# Fitting a nanobody to a DUF5615 family PIN-like protein

A proline, its side chain closed into a rigid ring, sits in a surface loop of our target, a DUF5615 family PIN-like protein from Bacteroidota. The binder is a nanobody aimed at this loop and its surroundings. All structures and binding effects here are computed, so they are presumably sensible guesses, not measurements.

Target sequence: MKLLLDESLPVKLKHRFIEKGYETFTTRDMKWLGTKNGDLLSLMLQSNFTTFITIDNNVAFQQNFNNYPMRVIVLVAHDNTYETIMQFFETIIKKLSETFTGVQVVMHPDY

Starting nanobody: EVQLVESGGGLVQAGGSLRLSCVASGIIVSEQPLAWYRQPPGNERDWVATIFRENTWYADSVKGRFTVSRDNAKNTLYLQMNSLEPEDTATYYCWDNTTLIWGQGTLVTVSS

Computed backbone of the complex, before any changes:
Amino acid sequence: MKLLLDESLPVKLKHRFIEKGYETFTTRDMKWLGTKNGDLLSLMLQSNFTTFITIDNNVAFQQNFNNYPMRVIVLVAHDNTYETIMQFFETIIKKLSETFTGVQVVMHPDY
Amino acid sequence: EVQLVESGGGLVQAGGSLRLSCVASGIIVSEQPLAWYRQPPGNERDWVATIFRENTWYADSVKGRFTVSRDNAKNTLYLQMNSLEPEDTATYYCWDNTTLIWGQGTLVTVSS
Repeated sequence: MKLLLDESLPVKLKHRFIEKGYETFTTRDMKWLGTKNGDLLSLMLQSNFTTFITIDNNVAFQQNFNNYPMRVIVLVAHDNTYETIMQFFETIIKKLSETFTGVQVVMHPDY
Repeated sequence: EVQLVESGGGLVQAGGSLRLSCVASGIIVSEQPLAWYRQPPGNERDWVATIFRENTWYADSVKGRFTVSRDNAKNTLYLQMNSLEPEDTATYYCWDNTTLIWGQGTLVTVSS
């Protein structure tokens, strides 16, 4: 399982996923910043990514991901800081271990 | 239990054609994003093609030569491979992105 983290997520988060045994990269690591969604999907497939993690709760954006042939996790929280995301990191890890199709939302417990 | 069983691999000369099959059980082929991957000898497993709903996607190296399709009545995924090249030599795997289950693979050898 190979994870791509959206560039809006803190870089330190990558290391936490790696410690859990997930091969993990950011869109910045891959030099894919500014890539349009259709092109990003093609790049992800060609680079063997299976799961995309982002923090974007726009409903129209989430609907576009419903047609993606890969797993998408959308984080919902008050902010995108490392400290905030770490407060529910184990919930994200649990979701990663589950079976799902398309978009799954993982919410901070206080949201 | 989810199972994916590939078949149709074999030895073929360059320029030839081959069709691979992946019979699924425990999932419904029409409802899942399904893919073909391949692992060349001594190399990592690489993405080949994906089908989901009414869309297909292909690696640049196979565009125009390979076609992924499915038969929903048989719960089967196909890969039609035309104009085969020696570089297409690999073990080909069926993949279900929802359950993260691999098939056992079928070997394709393309001789020059």

Numbering is sequential along each chain, not by an antibody scheme. Each mutant changes one binder residue in the running best, initially the starting nanobody, and is compared with that design.

## 1. Asn97 to Gln

The binder's Asn97, in CDR3, only grazes the target's Thr50, Pro69, Met70, Arg71 and Phe100. Would swapping in Gln be an upgrade for binding?

No, the prediction is a downgrade. Gln packs against Pro69 and Met70 and hydrogen-bonds to the Pro69 backbone. These gains don't explain the decline, though the longer side chain may fit awkwardly.

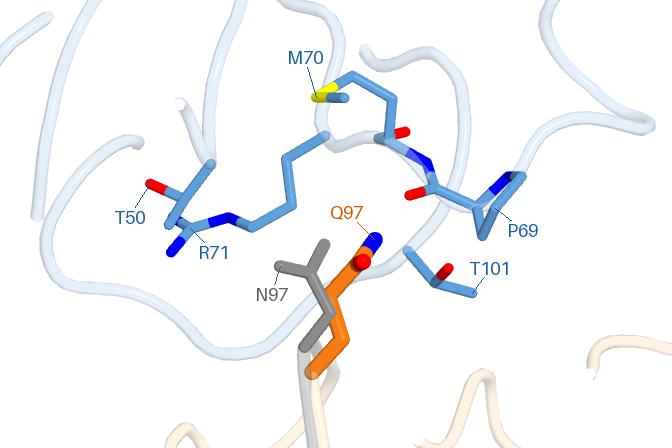
Asn97 (gray) to Gln (orange), with the target's Thr50, Pro69, Met70, Arg71 and Thr101 in blue. Each close-up shows one of several predicted models, with close polar atoms joined by dashes; a bond that most other predictions lack is treated as absent in the text.

## 2. Asn97 to Ser

Asn97 is back, with its light contacts around the target's Pro69. Does the shorter Ser make the binder stickier?

No, it is predicted to be less sticky. Ser merely brushes the target's Arg71. The binder's Thr98 also loses its hydrogen bond to the target's Thr101, and the binder's Leu100 stops packing on Arg71, suggesting that CDR3 loosens in this design.

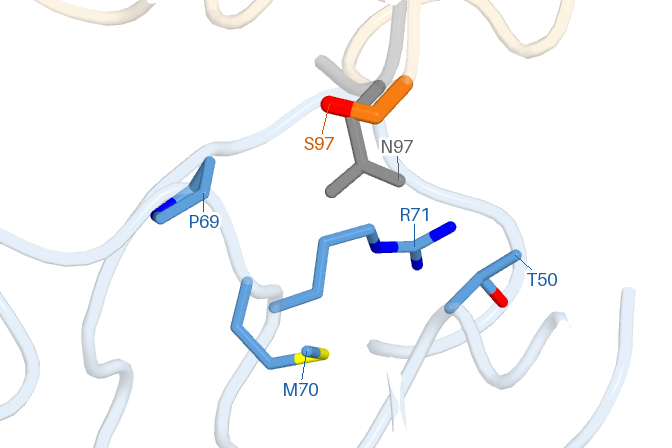
Asn97 to Ser beside the target's Thr50, Pro69, Met70 and Arg71.

## 3. Phe52 to Leu

In CDR2, Phe52 rests against the target's Asn67, Tyr68 and Pro69. If we introduce Leu, should we expect improvement?

No, expect a steep decline, with no reliable placement on the target. Leu is hydrophobic too, but probably cannot replace a flat aromatic face lying along this loop.

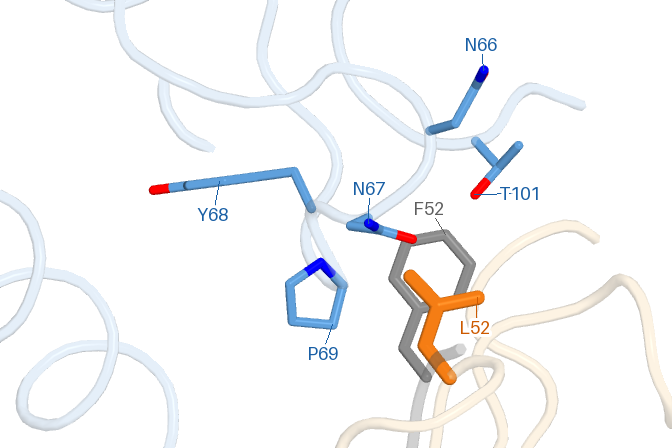
Phe52 to Leu near the target's Asn67, Tyr68 and Pro69.

## 4. Pro33 to Tyr

CDR1's Pro33 nestles against the target's Pro69 and Thr101. Is Tyr a gain-of-affinity substitution?

No, predicted affinity falls sharply, and the binding position becomes uncertain. Tyr may be too bulky here, and it gives up proline's restraint on the backbone.

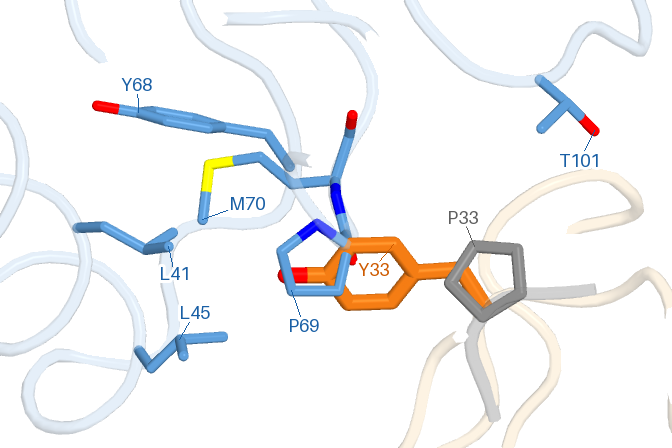
Pro33 to Tyr, laid onto the earlier pose, with the target's Tyr68, Pro69, Met70 and Thr101.

## 5. Asn97 to Asp

Asn97 lies lightly against the target's Pro69, Met70 and Arg71, among others. Could you tell me whether Asp improves affinity?

No, computed affinity drops heavily, and no convincing complex emerges. Asp is nearly Asn's shape, so its negative charge is the likely problem. Partly burying a charge can be costly even with an arginine nearby.

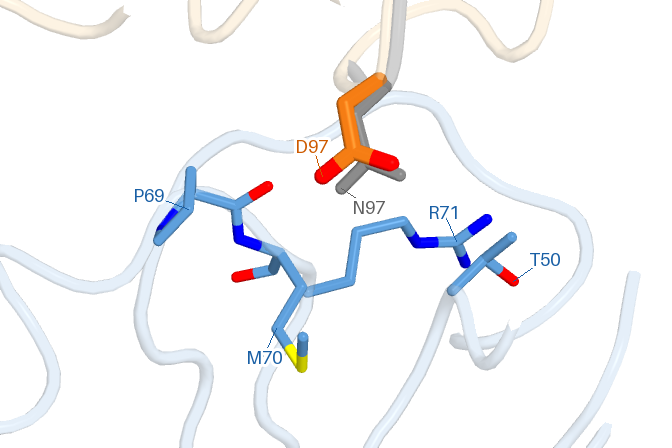
Asn97 to Asp, overlaid on the earlier pose, with the target's Thr50, Pro69, Met70 and Arg71.

## 6. Arg53 to Ala

Arg53, in CDR2, hydrogen-bonds to the target's Asn67 and to the backbone of Asn66. Suppose someone swaps in Ala: is that an upgrade?

No, it is a predicted downgrade, without a dependable binding position. A methyl side chain can make neither bond, which likely removes an anchor.

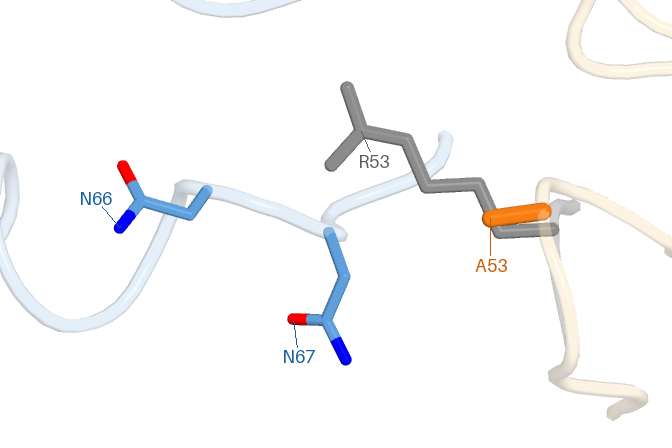
Arg53 to Ala beside the target's Asn66 and Asn67.

## 7. Pro33 to Arg

Pro33 still sits against the target's Pro69 and Thr101. Does a flexible, positively charged Arg make the binder stickier?

No, the modelled binder is far less sticky and cannot be placed with confidence. Arg and Tyr differ chemically but are both large, suggesting that this spot needs proline's compactness, its rigidity or both.

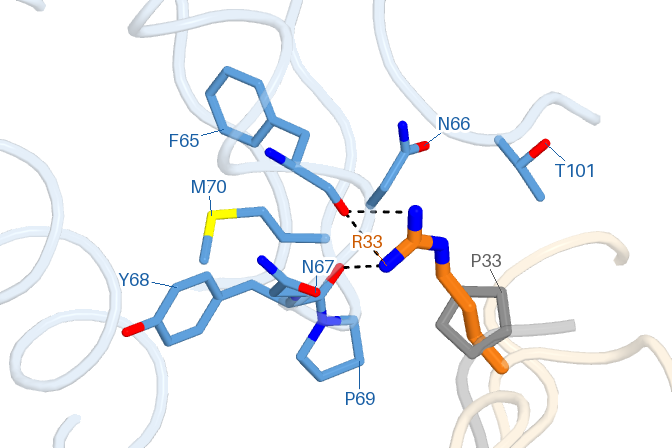
Pro33 to Arg near the target's Asn67, Tyr68, Pro69 and Thr101.

## 8. Gln32 to His

Gln32, in CDR1, makes a hydrogen bond to the target's Thr101. With His there, should we expect the binder to improve?

Yes, improvement is expected, and this mutant becomes the running best. His scarcely touches Thr101, so its own contacts don't explain the gain. Evidently the design can do without that bond.

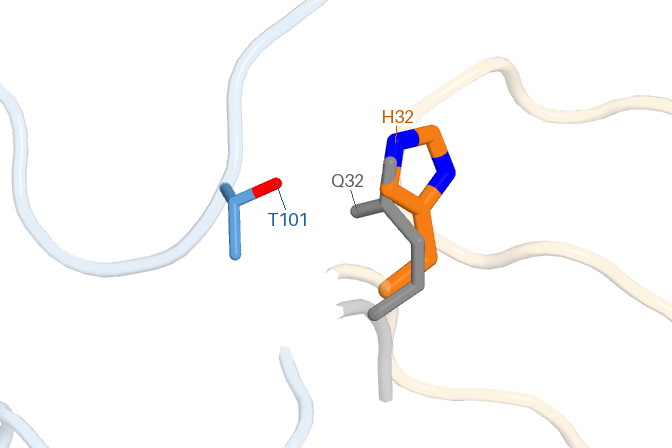
Gln32 to His beside the target's Thr101.

## 9. Thr99 to Ile

The binder's Thr99, in CDR3, just skims the target residue that is also Thr99. Does mutating the binder's residue to Ile gain affinity?

No, predicted affinity is essentially unchanged, so Thr stays. Ile does pack against the target's Thr99, but that added contact seems to be worth little.

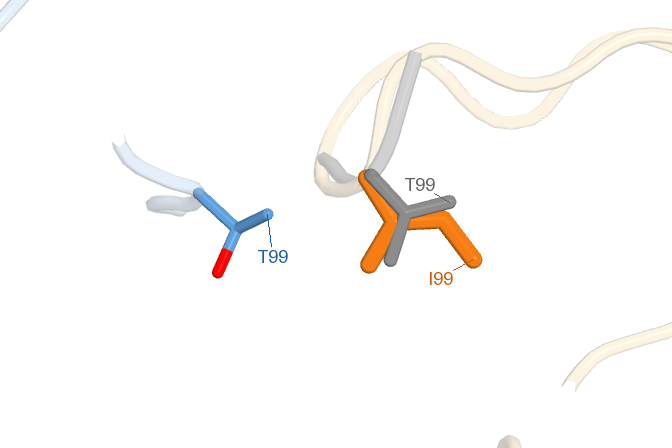
The binder's Thr99 to Ile beside the target's Thr99.

## 10. Asn97 to Ser

With His32 in place, the binder's Asn97 hydrogen-bonds to the backbone of the target's Thr50. Can you say whether Ser improves affinity in this setting?

No, computed affinity holds about steady, and Asn is retained. Ser loses the bond and lightly touches the target's Pro69, Arg71 and Phe100. Since it lowered the prediction before His32, its effect appears to depend on context.

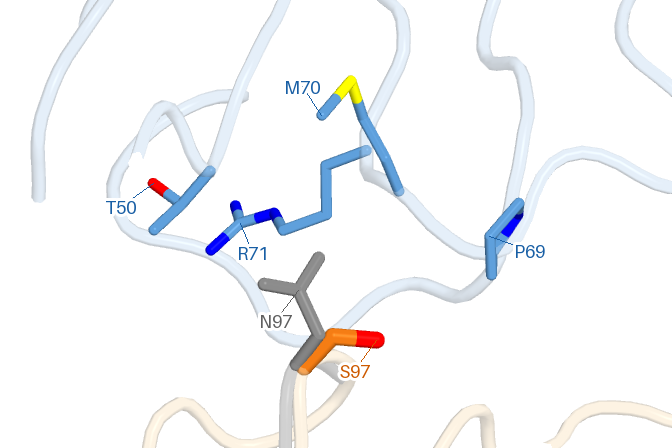
Asn97 to Ser with the target's Thr50, Pro69, Met70 and Arg71.

## 11. Phe52 to Val

Phe52 now packs against the target's Thr101 as well as Asn67, Tyr68 and Pro69. Would Val be an upgrade?

No, a major downgrade is predicted, with no trustworthy pose. Like Leu, the still smaller Val probably cannot cover the surface that the ring spans.

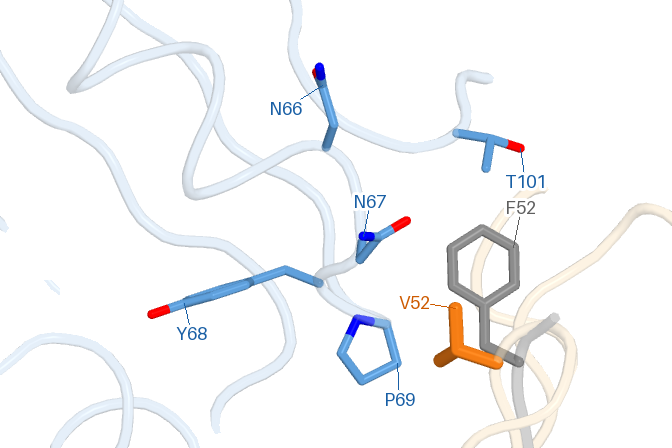
Phe52 to Val, laid onto the earlier pose, with the target's Asn67, Tyr68, Pro69 and Thr101.

## 12. Ala59 to Pro

Ala59, in CDR2, has no consistent contact with the target. Does Pro make the binder stickier?

Yes, it is predicted to be stickier, and Pro59 joins His32 in the running best. Pro makes no steady contact either, and the binder's Trp47 loses its backbone hydrogen bond to the target's Asn48. The contacts offer no explanation, though Pro might helpfully stiffen the backbone.

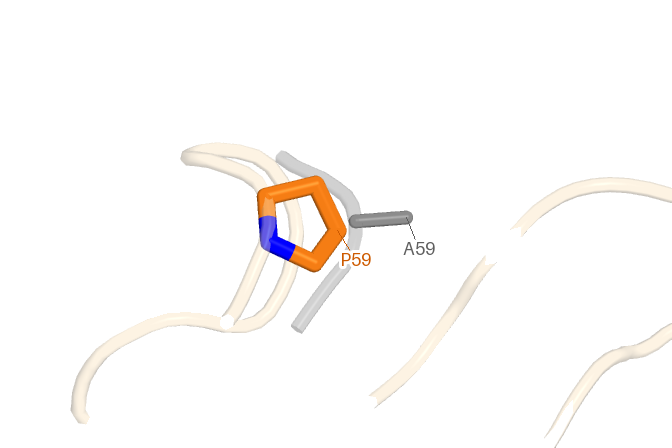
Ala59 to Pro, with no target residue close enough to draw.

## 13. Thr50 to Ser

The binder's own Thr50, in CDR2, presses on the target's Pro69. If we trim it to Ser, should we expect improvement?

No, expect a large decline. Ser still packs on Pro69, so no lost partner accounts for it. Thr's extra methyl group may tighten the fit or support neighboring binder side chains.

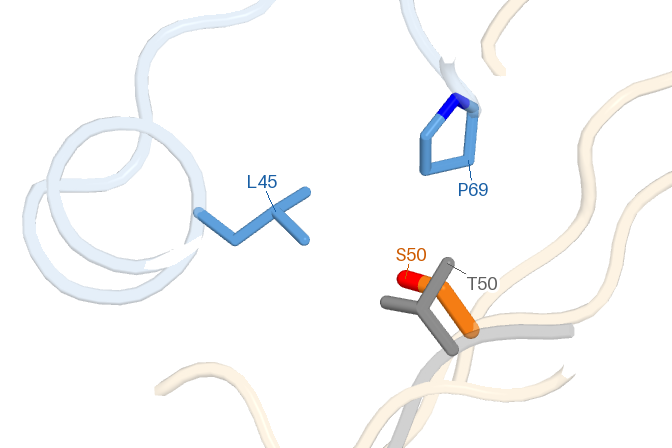
The binder's Thr50 to Ser near the target's Leu45 and Pro69.

## 14. Asn97 to Ser

In the His32 and Pro59 design, Asn97 bonds to the backbone of the target's Thr50 and packs on Met70. Is Ser a gain-of-affinity substitution here?

No, predicted affinity is much the same, and Asn stays. Ser only brushes the target's Pro69, Arg71 and Phe100, but the binder's Trp95 now packs on the target's Thr50, perhaps compensating.

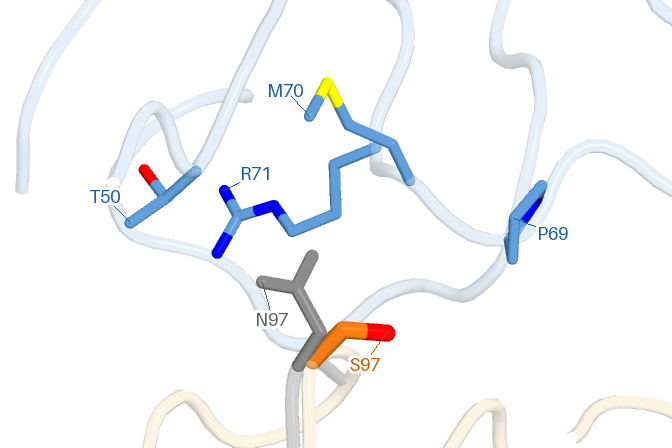
Asn97 to Ser among the target's Thr50, Pro69, Met70 and Arg71.

## 15. Asn97 to Asp

Asn97 keeps those contacts with the target's Thr50 and Met70. Would you say that Asp improves affinity in this design?

No, modelled affinity drops steeply, and the placement is again unreliable. Asp brings a charge and lacks Asn's side-chain hydrogen-bond donor. Since Ser is tolerated here without the Thr50 bond, charge is the likelier cause.

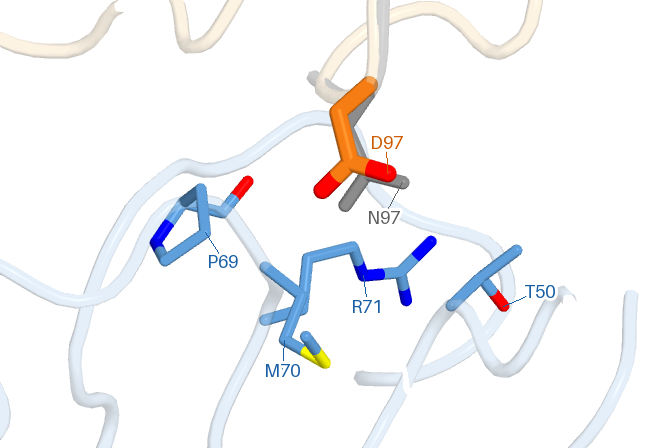
Asn97 to Asp, set onto the earlier pose, with the target's Thr50, Pro69, Met70 and Arg71.

## 16. Thr98 to Asn

CDR3's Thr98 packs against the target's Phe100 and Thr101 and hydrogen-bonds to the latter. Suppose Asn takes its place: is that an upgrade?

No, the prediction is a severe downgrade, with no settled pose. Thr offers a methyl for packing and a hydroxyl for bonding, a compact pairing that Asn's amide probably cannot mimic.

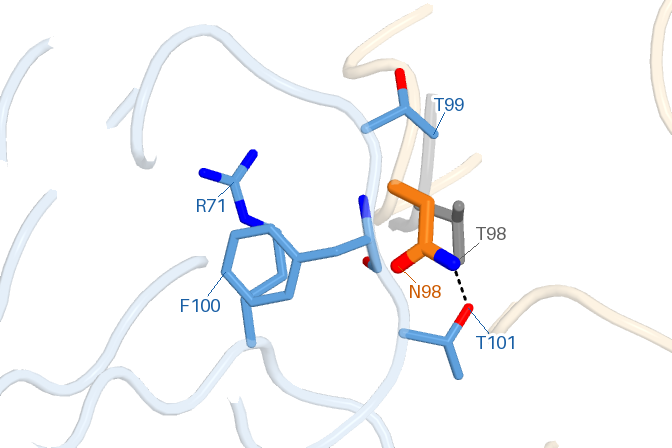
Thr98 to Asn near the target's Arg71, Thr99, Phe100 and Thr101.

## 17. Arg53 to Val

Arg53 still bonds to the target's Asn67 and the Asn66 backbone. Does Val make the binder stickier?

No, it is predicted to be much less sticky. The binder adopts a different pose, in which Val has no lasting target contact. As with Ala, losing Arg's reach and hydrogen bonds is the likely reason.

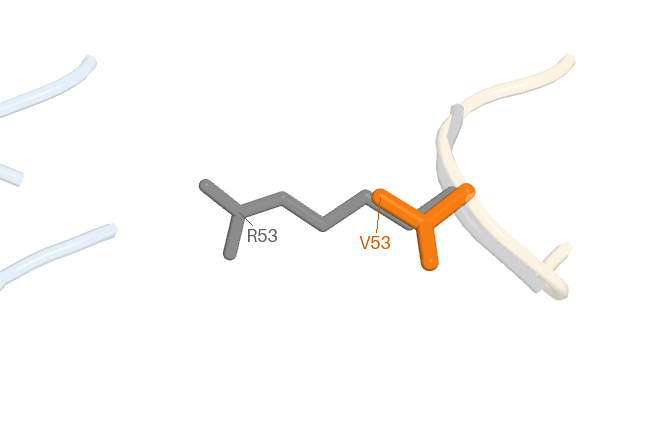
Arg53 to Val, with the old binder laid onto the new pose and no target residue close enough to draw.

## What the target wants

The best design overall carries Gln32 to His and Ala59 to Pro. It is predicted to bind far better than the start, with moderate confidence in its interface.

Final nanobody: EVQLVESGGGLVQAGGSLRLSCVASGIIVSEHPLAWYRQPPGNERDWVATIFRENTWYPDSVKGRFTVSRDNAKNTLYLQMNSLEPEDTATYYCWDNTTLIWGQGTLVTVSS

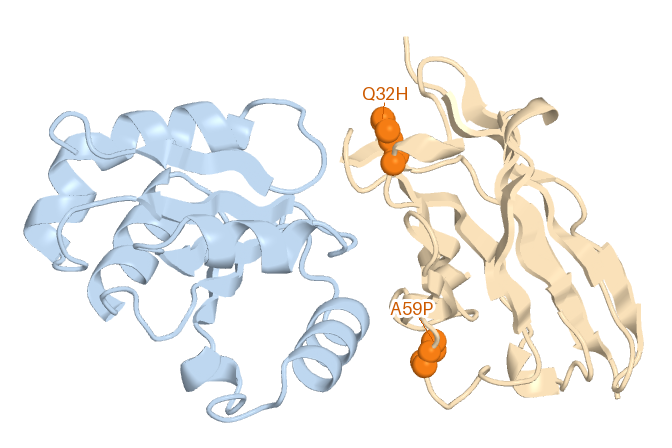
The final complex, with the target pale blue, the binder pale orange and the side chains that differ from the start as orange spheres.

The predictions favor a close fit around the target's Pro69, supplied by the binder's compact Pro33, methyl-bearing Thr50 and aromatic Phe52. They also favor a long hydrogen-bond donor, Arg53, reaching the target's Asn66 and Asn67, and Thr98 both packing and bonding where the target presents Phe100 and Thr101.

Other binder contacts are untested by mutation: Trp47 on the target's Leu45 and Gln46, Trp57 on Leu41, Leu45 and Pro69, and Leu100 on Met1 and Arg71.

At binder position 97, the predictions prefer a small, neutral polar residue: Asn, or Ser once His32 is present. Position 99 accepts Thr or Ile. His32 and Pro59 are favored although neither packs on the target, so added contact alone is a poor guide.

In the binder, the predictions argue against bulk at 33, Ser at 50, Leu or Val at 52, short nonpolar side chains at 53, Asn at 98, and Gln or especially Asp at 97.